# Mutational analysis of a minibinder against MjaVIP

The binder covers a largely helical surface near the N terminus of MjaVIP, a putative type II restriction enzyme from Methanocaldococcus jannaschii. Aliphatic and aromatic side chains form the middle of this surface, and acidic and basic residues border it. Every structure and binding outcome described here is a computational prediction, not a measurement.

Target sequence: MLHFGGFIMEINHISKILEKEREEYIRNKVEEYLKQGFSKDDAVNKANQSWRTYIGHRIQDVIYNLLKKFLKDSGLKVTTDKALNNRNLPEELDKVKRLIAINYGEYLFLPDADVIVYKVENNDIKIIAIISVKNSFRERRFETTYWKLKLKESPVTSHIKVFLATPDKDNEISYKCPNGKPKKMRIILEYELDGIYFLKEDFEETEKAKHFGKIVEDIIEISKKL

Starting binder, 83 residues: SDLEARAKMLIEFAEYLIRLAEELLEEGRPEFAIEWLKMAVRFLQLALELARKNNLDELAERIEKLIERAKELIERAEKIKES

The two are predicted to dock like this:
């Protein structure tokens, strides 16, 4: 822990890095949409949506690469839902896909899991955790908790930890209400999920709500119990 | 050793950040690239501290060269930003 103190500090600043470029990105996109014939209001709305999509993919990519690099010496492998949706999957990833899929009768669906951590032991694959990456909570705010509940319904998936990773840039779950009570969304997410990992320095810390830099250690500890 | 493995993890992640910054420079986003490069330098400095504490001279030399490269990329990105 202590010898990774500088690591934890630097990782928590990811959201600050991402926000520095927001104004220029949005300005350029507004100009692009205006040239395409959109009204000013429509261009602004489209530019903001474009930014949210762009930055969400960037955060996910950074998290994927961080976990891949820092977990490999512990015998842990990392993949993504995007990789699992490819048509020509290697046998190992096909097994990972089958192990996390939810059965809806004649249909199989993957949970909305951005990053998946697993290990291979004696030709068997064990899913350790899935990490959902959310930049904001405007739509689909409880989708992660839904997938946690679905995974708990089966004994073959009930062990899988479900984590939320977020910069929470709009402070939707970071702080208590002015009356001192936690926000409703924070209460529900913290109760249902196995952990919330913040990509920023300042938020209300609890046993389940931690700095993102601690996720590596937590995943390694969980994997040893399986 | 355990400290050597930790230094190597920090180096590998910093190398990813450098590659990310190089892609952003090619996309014409030097301000964004600079911020990722600064983070890469900080991770490399943490790795250098670990390497020096454990007398890993070859690794420390490798890390120092990576820091120099990242700083040169920052300087190049700053010039692009100003033009």
């Amino acid at each position: 822990m202590l010898h990774f103190g500088g690591f934890i500090m630097e990782i928590n600043h990811i959201s600050k890095i991402l926000e520095k470029e927001r104004e220029e990105y949005i300005r350029n996109k507004v100009e692009e949409y205006l040239k395409q014939g959109f009204s000013k209001d429509d261009a602004v709305n489209k530019a903001n949506q474009s930014w949210r999509t762009y930055i969400g993919h960037r955060i996910q990519d950074v998290i994927y690469n961080l976990l891949k690099k820092f977990l490999k010496d512990s015998g842990l492998k990392v993949t993504t839902d995007k990789a699992l949706n490819n048509r020509n999957l290697p046998e190992e990833l096909d097994k990972v896909k089958r192990l996390i899929a939810i059965n809806y009768g004649e249909y199989l669906f993957l949970p909305d899991a951005d990053v998946i951590v697993y290990k291979v032991e004696n030709n068997d694959i064990k899913i350790i955790a899935i990490i959902s990456v959310k930049n904001s909570f405007r739509e689909r705010r409880f989708e992660t908790t839904y997938w946690k509940l679905k995974l708990k319904e089966s004994p073959v998936t009930s062990h899988i930890k479900v984590f939320l990773a977020t910069p929470d840039k709009d402070n939707e779950i970071s702080y208590k209400c002015p009356n001192g009570k936690p926000k409703k969304m924070r209460i529900i997410l913290e109760y249902e999920l196995d952990g919330i990992y913040f990509l920023k320095e300042d938020f209300e810390e609890t046993e389940k709500a931690k700095h993102f830099g601690k996720i590596v250690e937590d995943i390694i500890e969980i994997s040893k119990k399986l | 050793s355990d400290l050597e493995a930790r230094a190597k993890m920090l180096i590998e992640f910093a190398e990813y950040l450098i590659r990310l910054a190089e892609e952003l420079l090619e996309e014409g986003r030097p301000e964004f690239a600079i911020e990722w490069l600064k983070m890469a330098v900080r991770f490399l400095q943490l790795a250098l501290e670990l390497a020096r504490k454990n007398n890993l001279d070859e690794l420390a030399e490798r890390i120092e060269k990576l820091i120099e490269r990242a700083k040169e990329l920052i300087e190049r990105a700053e010039k692009i930003k100003e033009s």

Helix 1 of the starting binder lays M9, L10, F13 and Y16 along target V62, N65, L66 and F70. Helix 2 sets W36, M39 and F43 against a stretch that includes target F7, I11, I14, I17 and L18. Each design is built from and compared with the best one so far, called the reference.

## Helix 1 and the acidic borders

Design 1 combines A5K, K8E, Y16F and E31K, and the predicted outcome is a gain of affinity. Binder E31, at the start of helix 2, lies close to the like charges of target E21 and E24, whereas K31 forms a salt bridge with E24. On helix 1, F16 gives up the tyrosine's hydrogen bond to target D61 but rests against D61, V62 and N65. Binder position 5 only grazes target D73, and position 8 has no lasting contact. Relief of repulsion is a plausible cause, although no mutation is isolated. All four are carried forward.

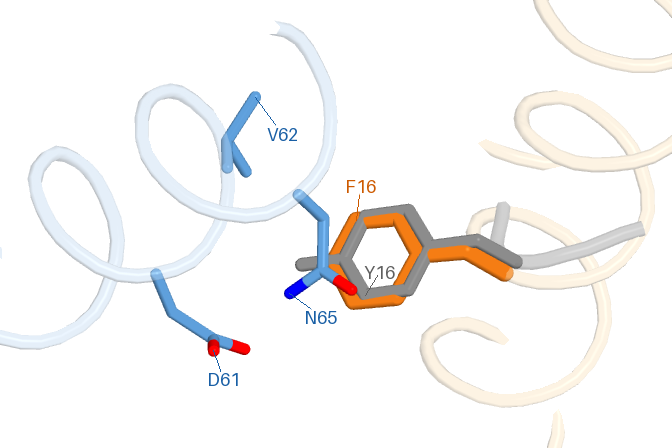
Binder Y16F beside target D61, V62 and N65, with the old side chain in gray, the new one in orange and target residues in blue. Throughout, dashed lines are the polar contacts of just the one model drawn; the text follows the consensus of the predictions, so the two can differ.

In design 2, introducing M9Q into the binder sharply lowers its predicted affinity. M9, on helix 1, lies against target F70 and D73, but with glutamine the binder cannot be placed reliably. Glutamine is similar in length to methionine and much more polar, yet so uncertain a model supports no explanation from contacts. The reference is unchanged.

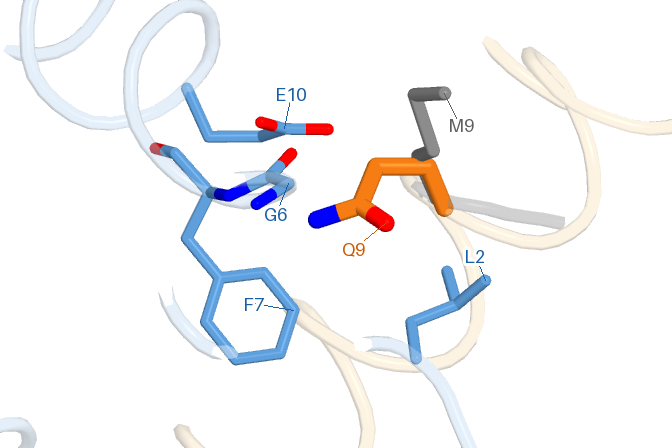
M9Q, with the old binder laid onto the new pose and target L2, G6, F7 and E10 drawn.

With F16Y, L46E and L50E in place, design 3 is predicted to underperform the reference. Binder Y16 recovers its hydrogen bond to target D61. On helix 2, E46 takes over the leucine's place against target F7, while E50 loses the leucine's contact with target L2. The salt bridge from binder K31 to target E24 also disappears. A carboxylate is costly to strip of water beside a nonpolar ring, which may contribute to the loss. None of these mutations is kept.

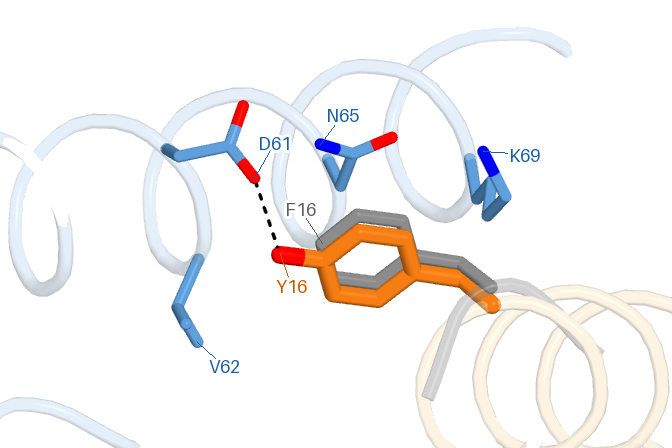
Binder F16Y with target D61, V62, N65 and K69.

For design 4, carrying K5Y, M9Q and F16Y, the prediction is essentially no change in affinity. Binder Y5 lies against target D73, which lysine only brushes, and Y16 hydrogen bonds to target D61. Binder Q9 keeps methionine's contact with target F70 and uses its amide to hydrogen bond to the F70 backbone and to D73. Glutamine can therefore fit here, despite design 2. Losses elsewhere, including the binder's K31 salt bridge, may offset the new contacts, and the reference stands.

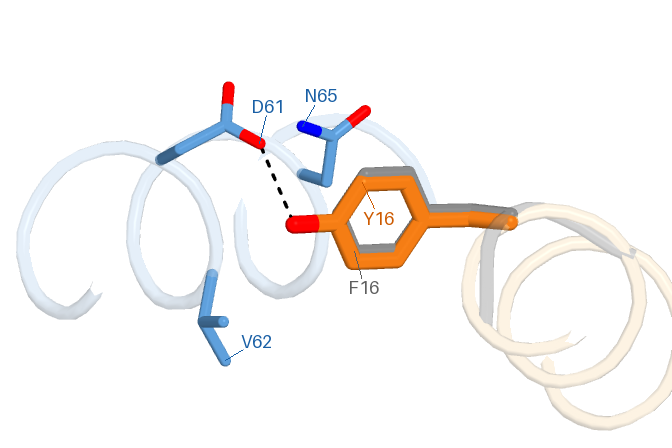
Binder F16Y beside target D61, V62 and N65.

In design 5, introducing M9Q, F16Y and K38E raises the predicted affinity. Binder Q9 again hydrogen bonds to target F70 and D73, while Y16 touches target V62 and N65 without bonding to D61. Binder loop residue R29 gains a salt bridge to target E21 as K31 loses its own to E24. Position 38, on helix 2, has no persistent contact with either charge, so any effect is presumably indirect, through overall charge or helix stability. This design differs from design 4 at both positions 5 and 38, so K38E cannot take sole credit. All three mutations enter the reference.

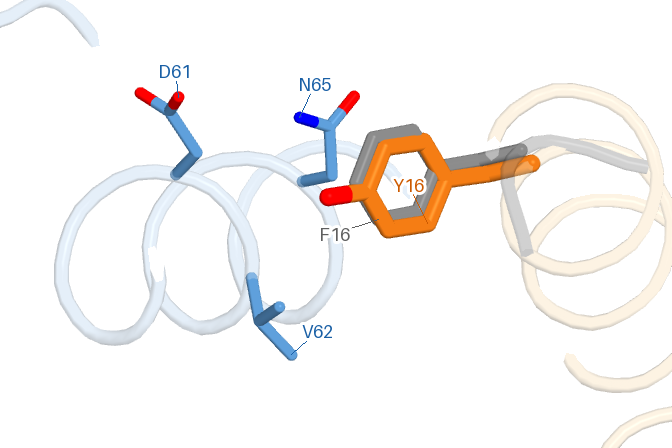
The F16Y mutation, with target D61, V62 and N65 drawn.

## The surfaces around target R58, F70 and F7

With L20W in place, design 6 is expected to bind less well than the reference. L20, on helix 1, only just reaches target R58, whereas tryptophan spreads over target L18, R58 and V62. Meanwhile binder M39 parts from target I17, and binder L46 from target G6. The bulky indole may win its contacts at the expense of the seating of helix 2. Leucine stays.

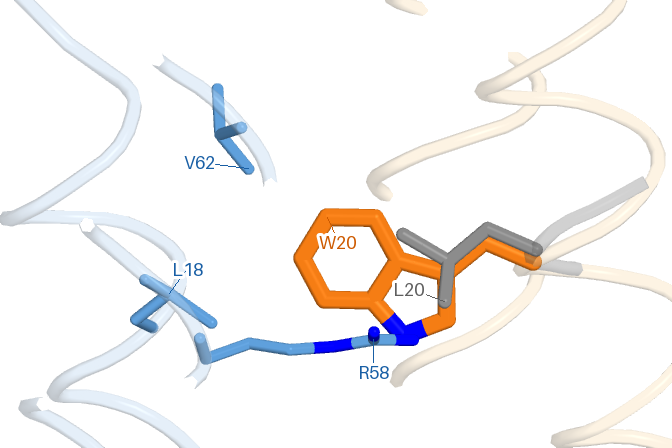
Binder L20W with target L18, R58 and V62.

Design 7 carries E8R, Q9M and E38K, and the predicted outcome is a loss of affinity. Binder M9 still meets target F70 and D73 but lacks glutamine's hydrogen bonds. Positions 8 and 38 stay clear of the target, although both reversals make the binder more positive. Either the missing bonds or the shift in charge could be responsible, and the mutations are dropped.

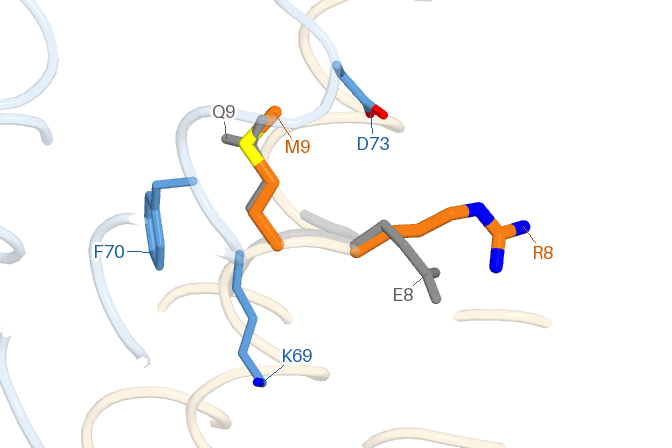
Binder Q9M and E8R, with target K69, F70 and D73.

In design 8, introducing Q9L, E38K and F43I greatly lowers the predicted affinity. Binder L9 touches target F70 but cannot replace the amide's hydrogen bonds, and K38 makes no stable contact. On helix 2, F43 covers target F7, E10 and I11, whereas the smaller, branched isoleucine no longer reaches I11. Weakening both helices' contacts at once may explain the size of the loss. The reference is retained.

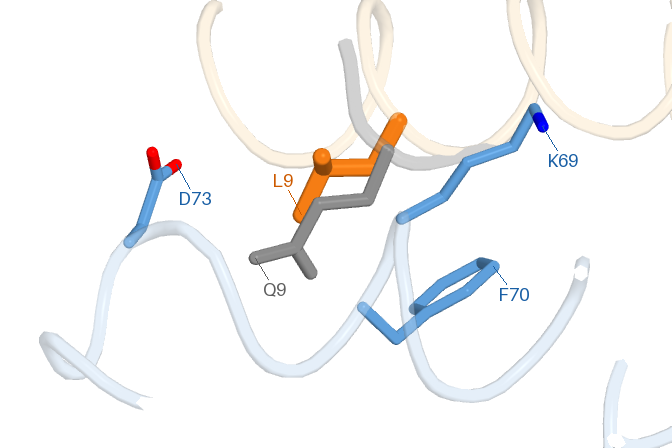
Binder Q9L beside target K69, F70 and D73.

With L46M in place, design 9 is predicted to roughly match the reference. L46, on helix 2, sits against target G6, and the longer methionine also reaches target E10. The shallow surface over a glycine seems to accept either nonpolar side chain, and the extra reach brings no clear benefit. The mutation is not adopted.

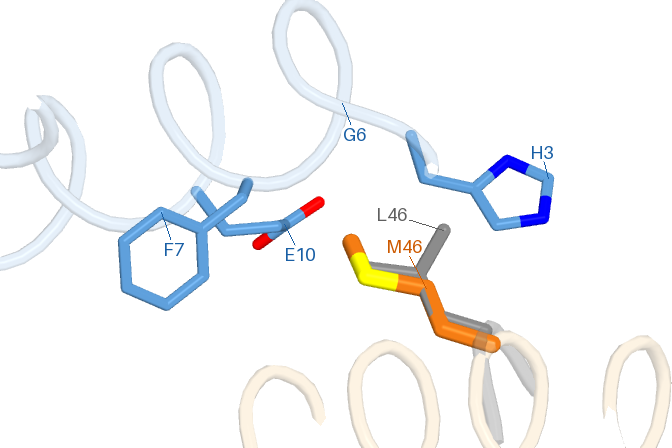
Binder L46M with target H3, G6, F7 and E10.

For design 10, which combines Q9M, L10F and E38K, the computed result is a loss of affinity. On helix 1, F10 keeps leucine's contact with target F70 and adds target F7. However, M9 forfeits the hydrogen bonds of Q9, and binder R29 loses its salt bridge to target E21. Binder K38 again stays off the target. The added aromatic contact apparently does not make up for the other changes, and the reference holds.

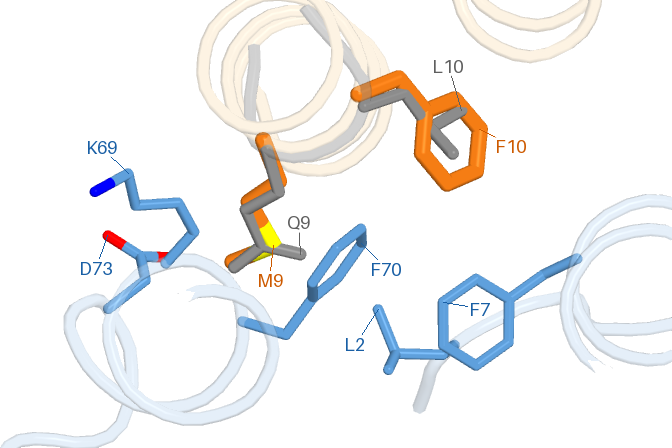
Binder Q9M and L10F, with target L2, F7, K69, F70 and D73.

## The start of helix 2

In design 11, introducing F32I slightly raises the predicted affinity. Binder F32 lies against target K20, E21 and E24, all of them charged. Isoleucine keeps K20 and E21 but exchanges E24 for the nonpolar target I17. A compact aliphatic group may fit this edge of the hydrophobic patch a little better than a ring does. As the only mutation, F32I accounts for the small gain, and it joins the reference.

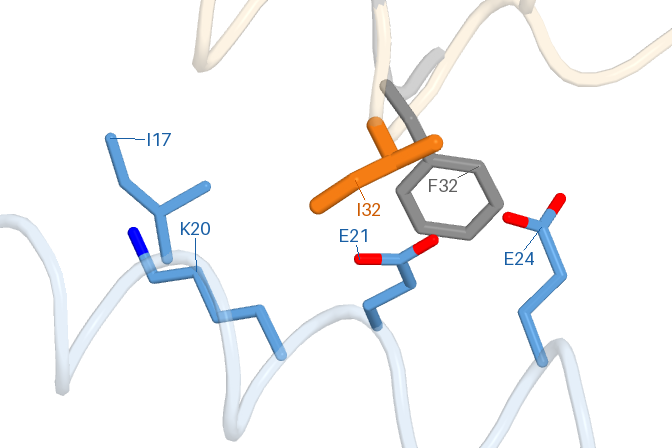
Binder F32I beside target I17, K20, E21 and E24.

With Q9I, I32F and E38K in place, design 12 is predicted to fall far short of the reference. Binder I9 retains contact with target F70 but loses target K69 and glutamine's hydrogen bonds. Binder F32 leaves target I17 and K20 to lie against E21 and Y54, with a backbone hydrogen bond to E21. Binder R29 loses its salt bridge to that glutamate, and K38 finds no partner on the target. Since position 32 alone has a slight effect in design 11, the other mutations probably contribute much of this loss. None is kept.

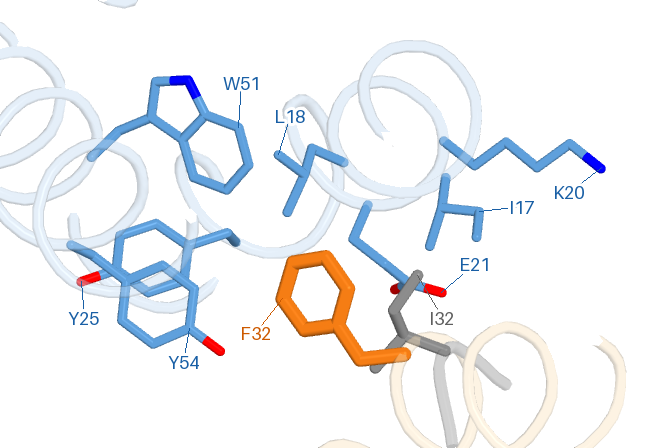
Binder I32F with target I17, L18, K20, E21, Y25, W51 and Y54.

## The nonpolar face of helix 1

Design 13 pairs L10Y with L20W, and the predicted outcome is a loss of affinity. Binder Y10 keeps leucine's contact with target F70, adds target F7 and hydrogen bonds to the backbone of target H3. Binder W20 again extends from target R58 to L18 and V62, while binder R29 loses its hydrogen bond to target Y54. As in design 6, larger side chains touch more of the target without benefit, perhaps because they disturb neighbouring contacts. The share due to Y10 is unresolved, and both leucines stay.

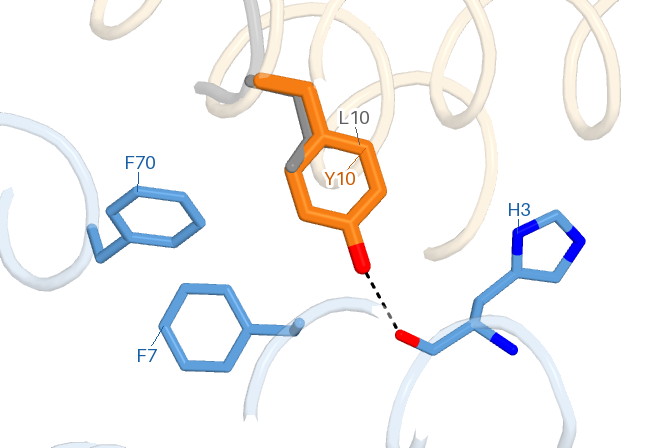
Binder L10Y with target H3, F7 and F70.

In design 14, introducing F13W and L20K lowers the predicted affinity by a wide margin. In the reference, binder F13 nestles among target N65, L66 and F70, and binder L20 lies against target R58. The mutant has no dependable placement, so its contacts cannot be interpreted. Tryptophan may be too large for its site, and lysine may be repelled by R58, but neither idea is tested separately. The mutations are discarded.

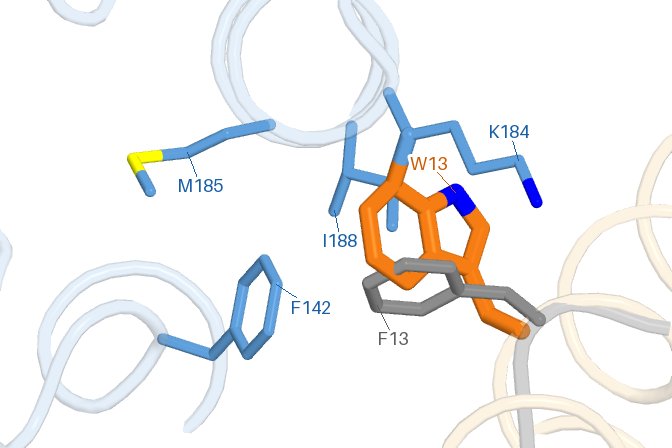
F13W, with the old binder laid onto the new pose and target F142, K184, M185 and I188 drawn.

## The whole interface

The best design overall is design 11, which is predicted to bind far better than the starting binder. It carries A5K, K8E, M9Q, E31K, F32I and K38E.

Final binder: SDLEKRAEQLIEFAEYLIRLAEELLEEGRPKIAIEWLEMAVRFLQLALELARKNNLDELAERIEKLIERAKELIERAEKIKES

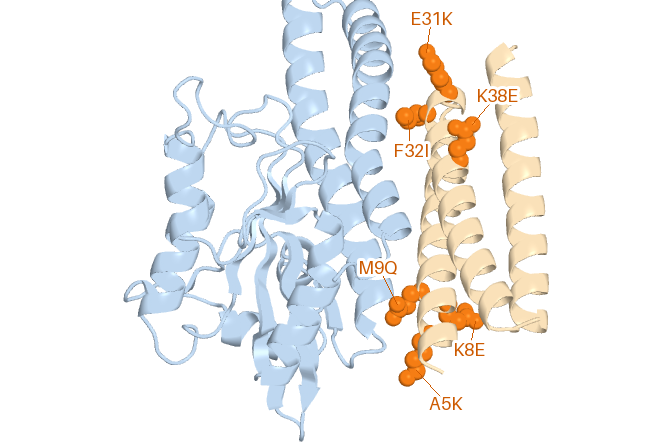
The final complex, with the target in pale blue, the binder in pale orange and side chains that differ from the start as orange spheres.

The predictions favor a nonpolar centre with side chains close to their starting sizes. On binder helix 1, L10, F13 and Y16 cover the target from D61 to F70, and L20 meets target R58. On helix 2, W36, M39 and F43 cover the target from F7 to L18, although W36 and M39 are never varied. Isoleucine is slightly preferred to phenylalanine at binder position 32, and leucine or methionine serves at 46.

Around this centre, the favored binder complements the target's polar groups. Binder E12, E35 and R42 pair with target K72, K20 and E10, respectively, and binder R29 engages target E21 and E24, with lysine in place of an acid at nearby position 31. A hydrogen-bonding glutamine at position 9 is favored together with Y16 and E38, but fares badly when introduced alone. Every design that replaces Q9 also restores K38 and loses predicted affinity, so Q9 and E38 are best kept together.

The predictions argue most directly against tryptophan at binder position 20. Combined mutations also caution against lysine at 20, aromatic residues at 10, tryptophan at 13, isoleucine at 43 and acids at 46 and 50. On this surface, touching more of the target does not by itself improve predicted binding.